Client: The target is a DUF6527 family protein from Stenotrophomonas, possibly just one domain of it.

Target sequence: MRILDSILNAFRRATSYIRGDLKVISMQGDQLPERFRNRHAVLMVDHGEQWSLGLNCPCGCGEVIELLLVEEVDQNWSLHIDQIGRPTLKPSIWKSTGCRSHFWVTNGQIKWCA

Starting nanobody, numbered sequentially: EVQLQESGGGLVQAGGSLRLSCAASGSTSSIRRMGWYRQAPGKQREVVAVILRSGAAQYVDSVKGRFTISRDNAKNTVYLQMNSLKPEDTAVYYCNVRVPGSGGYDEWGKGTLVTVSS

Computed backbone of the complex, before any changes:
Amino acid sequence: MRILDSILNAFRRATSYIRGDLKVISMQGDQLPERFRNRHAVLMVDHGEQWSLGLNCPCGCGEVIELLLVEEVDQNWSLHIDQIGRPTLKPSIWKSTGCRSHFWVTNGQIKWCA
Amino acid sequence: EVQLQESGGGLVQAGGSLRLSCAASGSTSSIRRMGWYRQAPGKQREVVAVILRSGAAQYVDSVKGRFTISRDNAKNTVYLQMNSLKPEDTAVYYCNVRVPGSGGYDEWGKGTLVTVSS
């Protein structure tokens, strides 16, 4: 069964790549790089603690969204990373300024809200 | 190693505003997260807002749109602008900082009382 799981994960990674799903990339520090690929969600890890997740706004406006991953805040962003590295975020992302985009991130895919 | 000094608390009418400040001194280059917590009589201490060095911030739902956290990294100072205050915001407000790592710790201020009268 582990060989079958390996084959299924390889297939999932290939289809995910073709589809252009977001993939989590971990980086050391507490500050996002100035630029990073649109398909990447950059997880900032500082001294073994997760601090934030950064993504380029999927609308194409050029703004970077930085989400805090702070366990002490009950209504904090929760991040789940699946077996092939795709993020799921809760709650939805709703920008209060700029393009005011509103969307969910589920298994690396953007699901727009009205 | 880090010392915190809070200011700005007091008595204010409902609908009013206050600005809290918390200056950190000592080994401040290690400070990463700063925040404000509050404790009302008979209740547990709760988070109000937290902020990273980048300026990214998170709030408890009950204060969103009314409170704004900010920080001045050069002064190692965190602020809480409290607008449209309600009697239920009455609490002792505590400054908090997080120094991460294997020897990591949280440091807390002594608290500043905010009283919102109707």

Consultant: The structures are computed, so every effect on binding is a prediction rather than a measurement.

Client: For the first trial, rate M34F/A56Y/Q58D as a modification to the nanobody's binding.

Consultant: Very harmful, most likely, and no reliable complex emerges. In the binder's CDR2, A56 rests against target E66, and Q58 against target L68 and N76, while M34 in CDR1 has no steady contact. Tyrosine may crowd E66, and aspartate adds negative charge near an acidic surface, but the effects can't be separated. The starting sequence remains the working design.

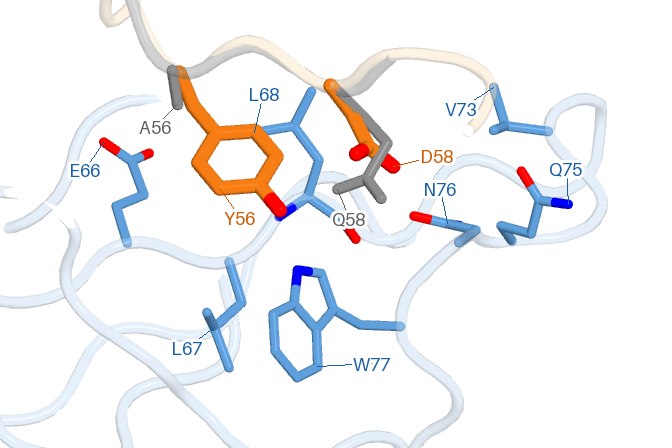
Q58D and A56Y laid onto the earlier pose near target E66, L68 and N76, with old side chains gray, new ones orange and target residues blue. In every panel, a dashed line is a polar contact in that particular model; the description keeps to bonds found in a majority of the models.

Client: Predict the consequence of R33L/Y59H for target engagement.

Consultant: Probably much stronger engagement. Binder R33, in CDR1, lies against target W51 and V70 and forms a salt bridge with E72. Leucine gives up the bridge but touches the same residues, which suggests that a compact hydrophobic side chain suits this spot better than a long charged one. Binder position 59 only grazes target Q75 before and after, though its contribution can't be excluded. Both edits enter the working design.

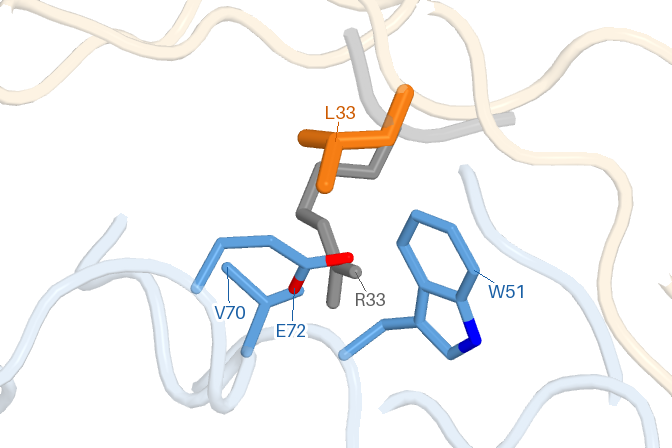
R33L beside target W51, V70 and E72.

Client: What's the verdict on Q58S/P100A?

Consultant: Unfavourable, with weaker binding predicted. In the working design, Q58 touches target V73 and hydrogen-bonds to the backbone of Q75. Serine keeps only the V73 contact, presumably because it is too short for the bond. In CDR3, P100 meets target H47 and W51, whereas alanine meets only H47, and binder L33 loses W51 too. Either edit could account for the decline, and neither is kept.

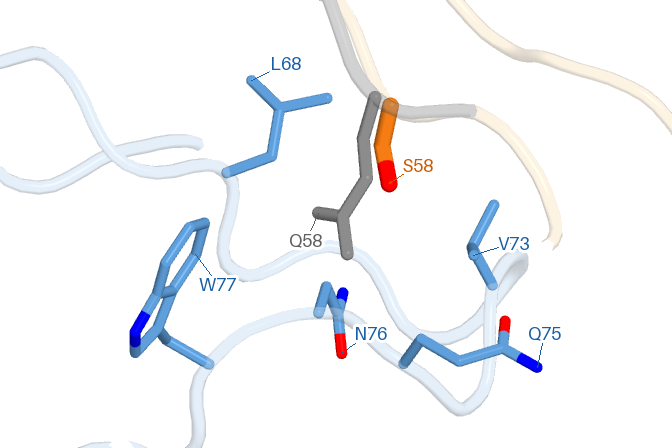
Q58S near target V73, Q75 and N76.

Client: Can you tell me whether V50F/L52N/R98T improves or worsens binding?

Consultant: It is predicted to worsen it greatly, leaving no dependable binding arrangement. In CDR2, V50 touches target V73, and L52 lies against target W51 and L68. In CDR3, R98 forms salt bridges with target E49 and E72. The edits add bulk at 50, put a polar group against hydrophobic residues at 52 and remove the charge at 98, any of which could be costly. The working design stays.

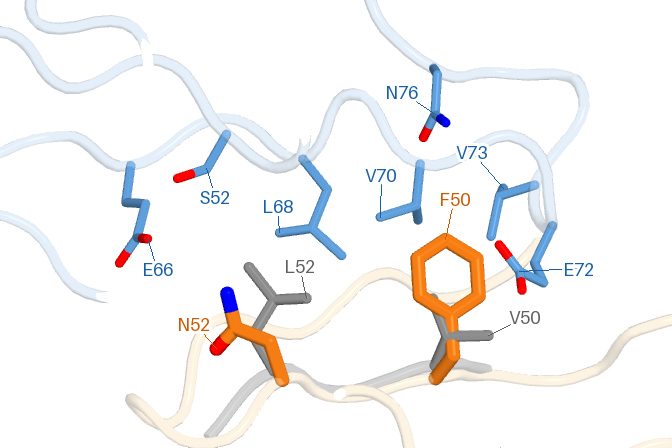
L52N and V50F laid onto the earlier pose near target L68, V70 and V73.

Client: Explain whether the R32N/A56Y variant gains or loses affinity compared with the working design.

Consultant: It loses a great deal of predicted affinity, and its placement becomes uncertain. Binder R32, in CDR1, leans on target W51 and pairs with D30 and D46. Asparagine has neither the charge nor the reach to replace it. Tyrosine at 56 may also be too large beside target E66, so R32N can't take all the blame. Both are dropped.

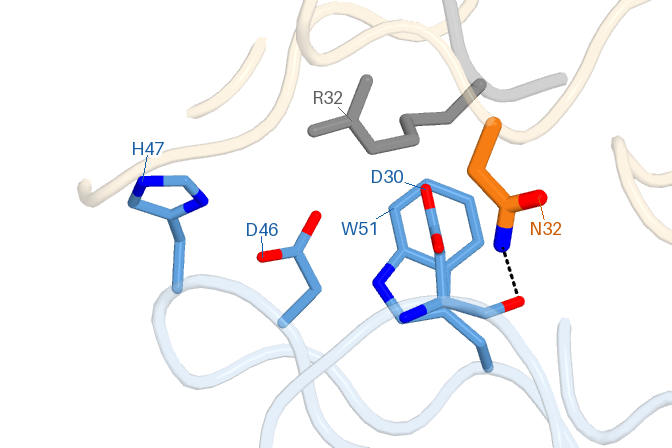
R32N among target D30, D46, H47 and W51.

Client: How would you rate R32K/L33I/R53S?

Consultant: Most likely very harmful to binding, with no credible docking. Binder R32 and CDR2's R53 both form salt bridges with target D30. Lysine keeps the charge at 32 but lacks arginine's broad hydrogen-bonding tip, and serine removes the charge at 53. Isoleucine at 33 is a milder change, still hydrophobic beside target W51 and V70. I suspect weakened pairing with D30, though nothing isolates it. None is retained.

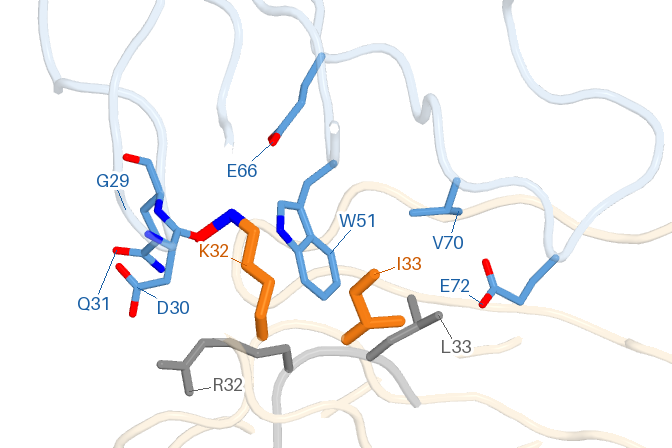
R32K and L33I near target D30, W51, V70 and E72.

Client: What would L33V/L52F/S54T do to engagement?

Consultant: Probably weaken it sharply, as the model can't settle on a complex. Binder L33 and L52 both touch target W51, and S54 in CDR2 hydrogen-bonds to target E66. Valine shortens one hydrophobic side chain, phenylalanine enlarges the other, and threonine adds a methyl beside the hydroxyl. Each keeps its general chemistry, so shape may matter here. The working design is unchanged.

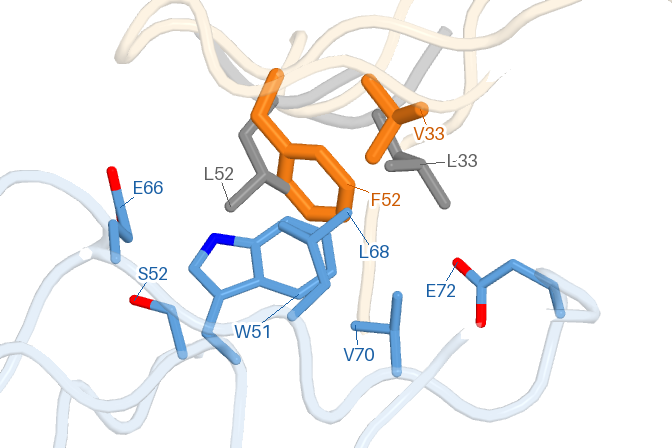
L52F and L33V near target W51, L68 and V70.

Client: And the verdict on L52P/P100E?

Consultant: Strongly unfavourable, with much weaker binding expected and no trustworthy pose. Proline would shorten binder L52's reach toward target W51 and L68 and could distort the CDR2 backbone. Glutamate at 100 replaces a ring that rests on target H47 and W51 with a negative charge near the target's acidic residues. Neither goes forward.

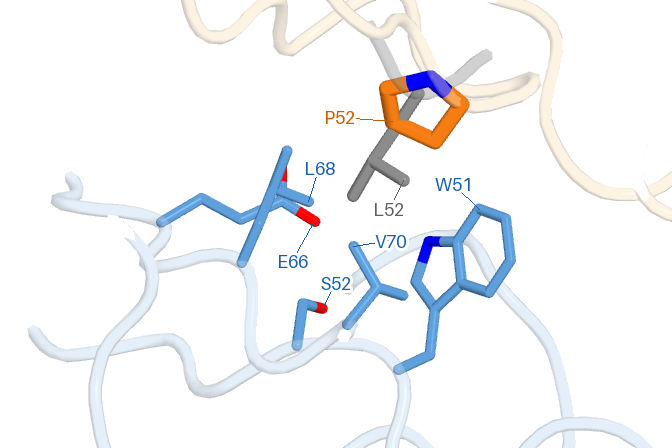
L52P beside target W51, S52 and L68.

Client: Does S54K/A56G/G101Q improve or worsen binding?

Consultant: It worsens it greatly in the prediction, and the binder has no convincing placement. Lysine might seem a good partner for target E66, but it replaces the short hydroxyl with which S54 already bonds there. Glycine removes A56's methyl from the same glutamate, and G101 in CDR3 only brushes target H47. A disrupted fit around E66 is plausible, although glutamine could also alter CDR3. The edits are discarded.

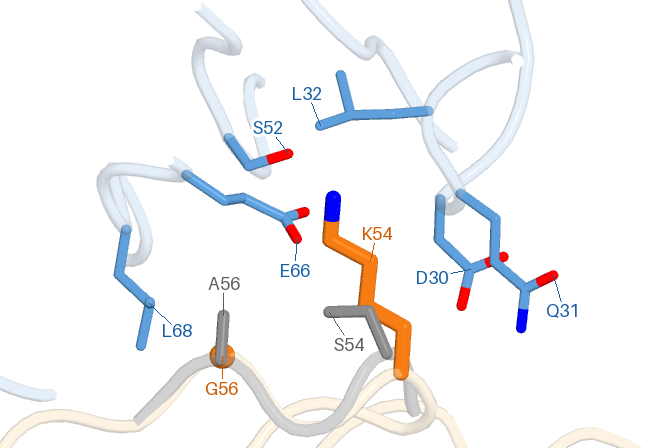
S54K and A56G laid onto the earlier pose near target E66 and L68.

Client: Does the L33I/Y105S/D106T variant gain or lose affinity?

Consultant: It gains predicted affinity. Isoleucine keeps leucine's contacts with target W51, V70 and E72. In CDR3, threonine removes D106's negative charge from near target E72, which probably relieves repulsion, while position 105 has no steady contact either way. Binder V50 now also reaches target L68 and E72, and L52 reaches V70, though P100 loosens from H47. The credit can't be divided, but isoleucine at 33 is evidently tolerated in this setting. This becomes the working design.

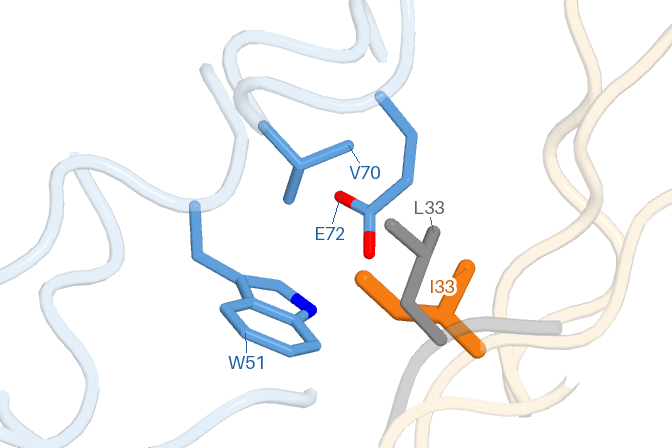
L33I beside target W51, V70 and E72.

Client: Rate A57V/R98H/G101Q for its effect on binding.

Consultant: Very harmful, most likely, with no reliable complex. Binder R98 now forms salt bridges with target E49, E71 and E72, and histidine, shorter and mostly uncharged, is a poor substitute in that cluster. Binder A57 in CDR2 and G101 only skim target L68 and H47, respectively. Lost charge pairing is the clearest explanation, though the other edits may contribute. The working design stands.

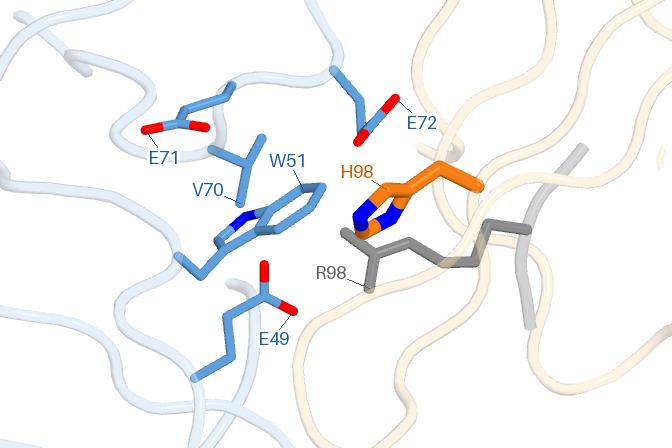
R98H facing target E49, E71 and E72.

Client: Predict how I33D/L52E/R98Y affects engagement.

Consultant: Probably far weaker engagement, and the binding arrangement can't be pinned down. Binder I33 and L52 together cover target W51, L68 and V70, and both become acidic. Tyrosine meanwhile removes the positive charge that R98 offers the target's glutamates. Putting carboxylates on a hydrophobic patch ringed by acids is likely to be costly. Nothing is carried forward.

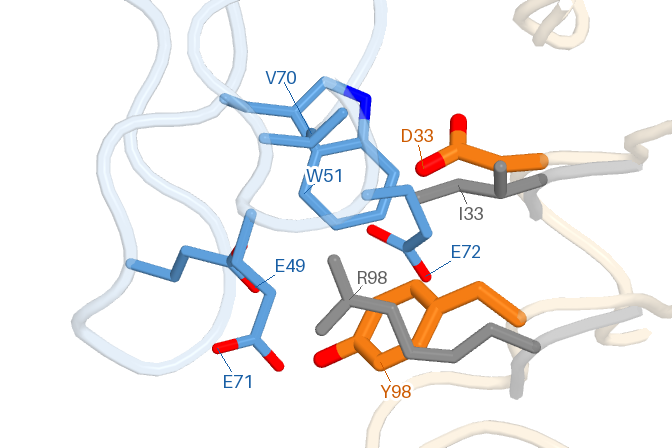
R98Y and I33D laid onto the earlier pose near target E49, W51, V70, E71 and E72.

Client: What's your verdict on A56T/G101A?

Consultant: Strongly unfavourable, with much weaker predicted binding. Threonine keeps alanine's contact with target E66, adds a hydrogen bond to it and reaches L68. However, binder V50 loses target L68, Q58 loses target W77, and position 101 no longer brushes H47. These shifts don't readily explain so large a drop, but they show that a new hydrogen bond need not mean a better design. Both edits are left out.

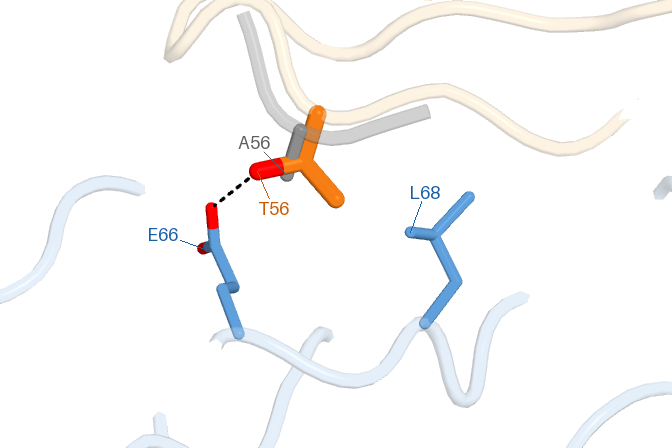
A56T beside target E66 and L68.

Client: Tell me whether A56F/R98L/P100W improves or worsens binding.

Consultant: It is expected to worsen it severely, with no credible docking. Leucine can't reproduce R98's salt bridges to target E49, E71 and E72. Large aromatic rings also replace binder A56, next to target E66, and P100, which now only grazes target D46, H47 and W51. Added hydrophobic bulk apparently doesn't make up for the lost charge, and may itself crowd the interface. The working design stays.

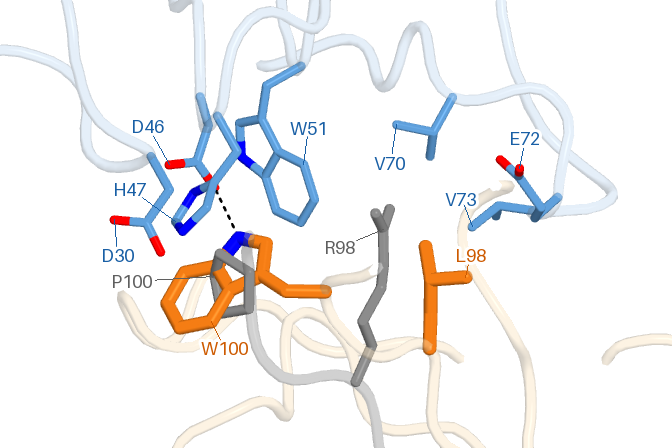
R98L and P100W near target D46, H47, W51 and E72.

Client: Would the L52G/S54G/P100S variant gain or lose affinity?

Consultant: It loses heavily in predicted affinity, and no dependable pose remains. The glycines remove binder L52's contacts with target W51, L68 and V70, along with S54's hydrogen bond to E66. They may also loosen CDR2, as serine in place of proline may loosen CDR3. Less contact and more flexibility together could explain the result. The edits are set aside.

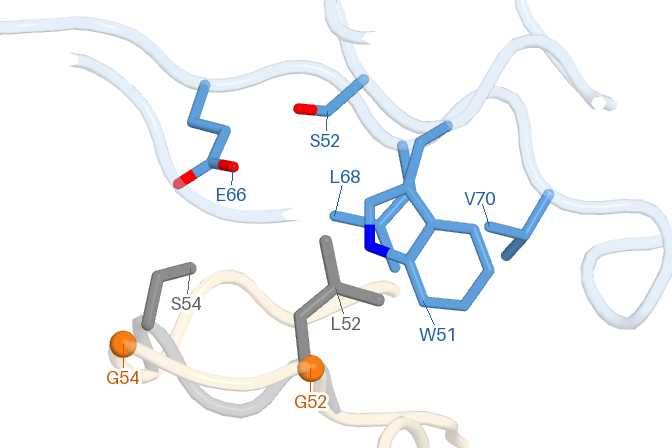
L52G and S54G laid onto the earlier pose near target W51, E66, L68 and V70.

Client: How do you rate V50H/G101D?

Consultant: Most likely very damaging to binding, and the model finds no convincing complex. Binder V50 nestles against target L68, E72 and V73, where a larger, polar histidine may fit poorly. Aspartate at 101 adds negative charge near target H47, in a loop that also carries D46 nearby. Either could be responsible, and neither is adopted.

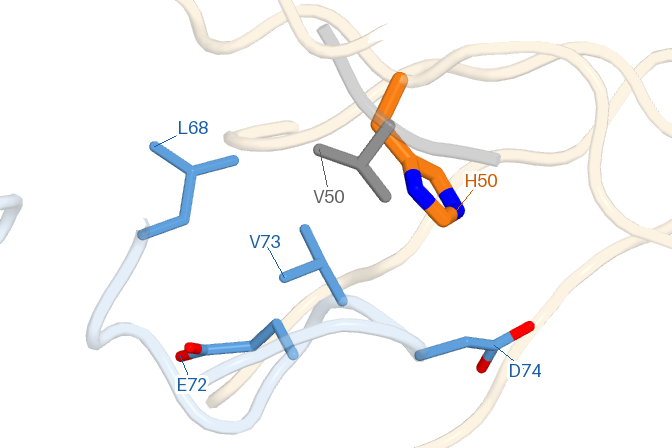
V50H among target L68, E72, V73 and D74.

Client: What consequence do you predict for L52Y/G101L?

Consultant: Probably much weaker engagement, with the binder's placement unresolved. Tyrosine puts a broad ring where L52 fits against target W51, L68 and V70, and leucine adds bulk where G101 skims H47. Smaller, polar and aromatic replacements at 52 have all accompanied large losses, suggesting a preference for leucine's shape, though always alongside other edits. The working design holds.

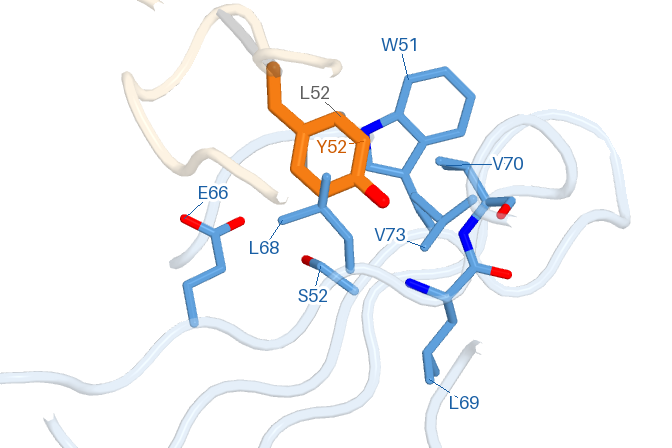
L52Y laid onto the earlier pose near target W51, L68 and V70.

Client: What's the verdict on R53H/A56Q/A57V?

Consultant: Very unfavourable, with far weaker binding predicted and no reliable arrangement. Histidine is unlikely to maintain binder R53's salt bridge with target D30. Glutamine and valine enlarge the alanines beside target E66 and L68. CDR2 may therefore lose a charged anchor and become crowded at once. These edits are not kept.

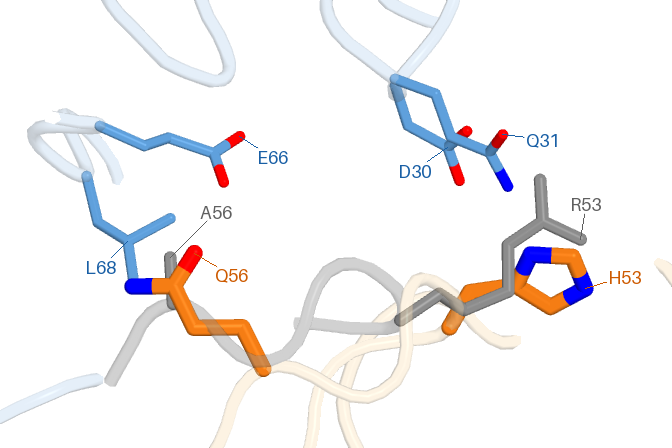
R53H and A56Q near target D30, Q31, E66 and L68.

Client: Can you tell me whether I33R/A57S/V99F improves or worsens binding?

Consultant: It worsens it greatly, by prediction. Arginine at 33 regains the salt bridge with target E72 and still touches W51, but both it and binder L52 lose V70. Binder R98 picks up V70 and P100 regains H47, apparently without compensating. Position 57 still only grazes target L68, and 99 in CDR3 has no steady contact before or after. Together with R33L/Y59H, this suggests that hydrophobic fit at 33 matters more than the salt bridge, although neither trial isolates it. The working design is retained.

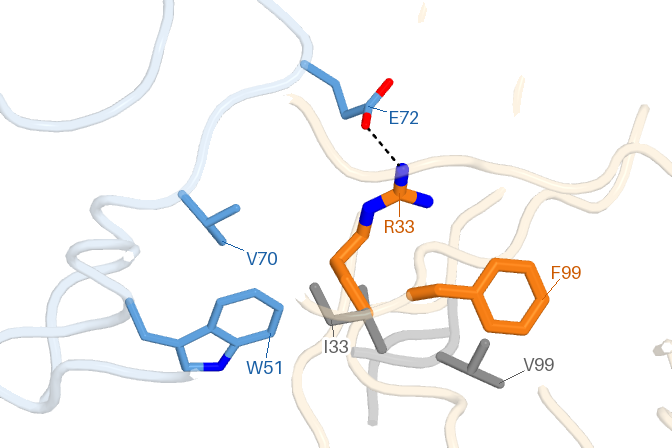
I33R and V99F near target W51, V70 and E72.

Client: Which design is best overall?

Consultant: The one from the tenth trial, which differs from the start by R33I/Y59H/Y105S/D106T. It is predicted to bind much better than the starting nanobody, with moderate confidence in the modelled interface.

Final sequence: EVQLQESGGGLVQAGGSLRLSCAASGSTSSIRIMGWYRQAPGKQREVVAVILRSGAAQHVDSVKGRFTISRDNAKNTVYLQMNSLKPEDTAVYYCNVRVPGSGGSTEWGKGTLVTVSS

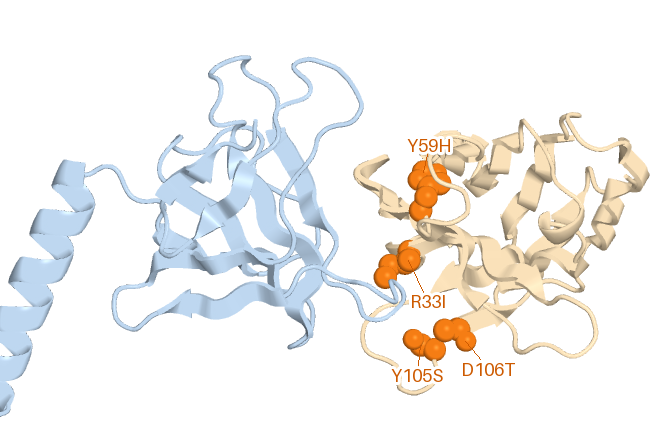
The whole final complex, with the target pale blue, the binder pale orange and side chains that differ from the start shown as orange spheres.

Client: What does this target want from a binder?

Consultant: The predictions favor a close hydrophobic fit flanked by positive charges. Target W51, L68, V70 and V73 are covered by medium-sized aliphatic side chains: isoleucine or leucine at binder position 33, valine at 50 and leucine at 52. Around them, the binder's R32 and R53 pair with target D30, and R98 with target E49, E71 and E72. Small side chains suit the area by target E66, with serine at 54 for a hydrogen bond and alanine at 56, while glutamine at 58 reaches target V73 and W77.

The predictions also favor a neutral residue at 106 and keeping the binder's P100 and G101. They argue against added acids at the interface, losing those arginines, charge at 33 and extra bulk at 50, 52 or 56. Since every trial combines edits, these preferences are inferred from the pattern rather than established position by position.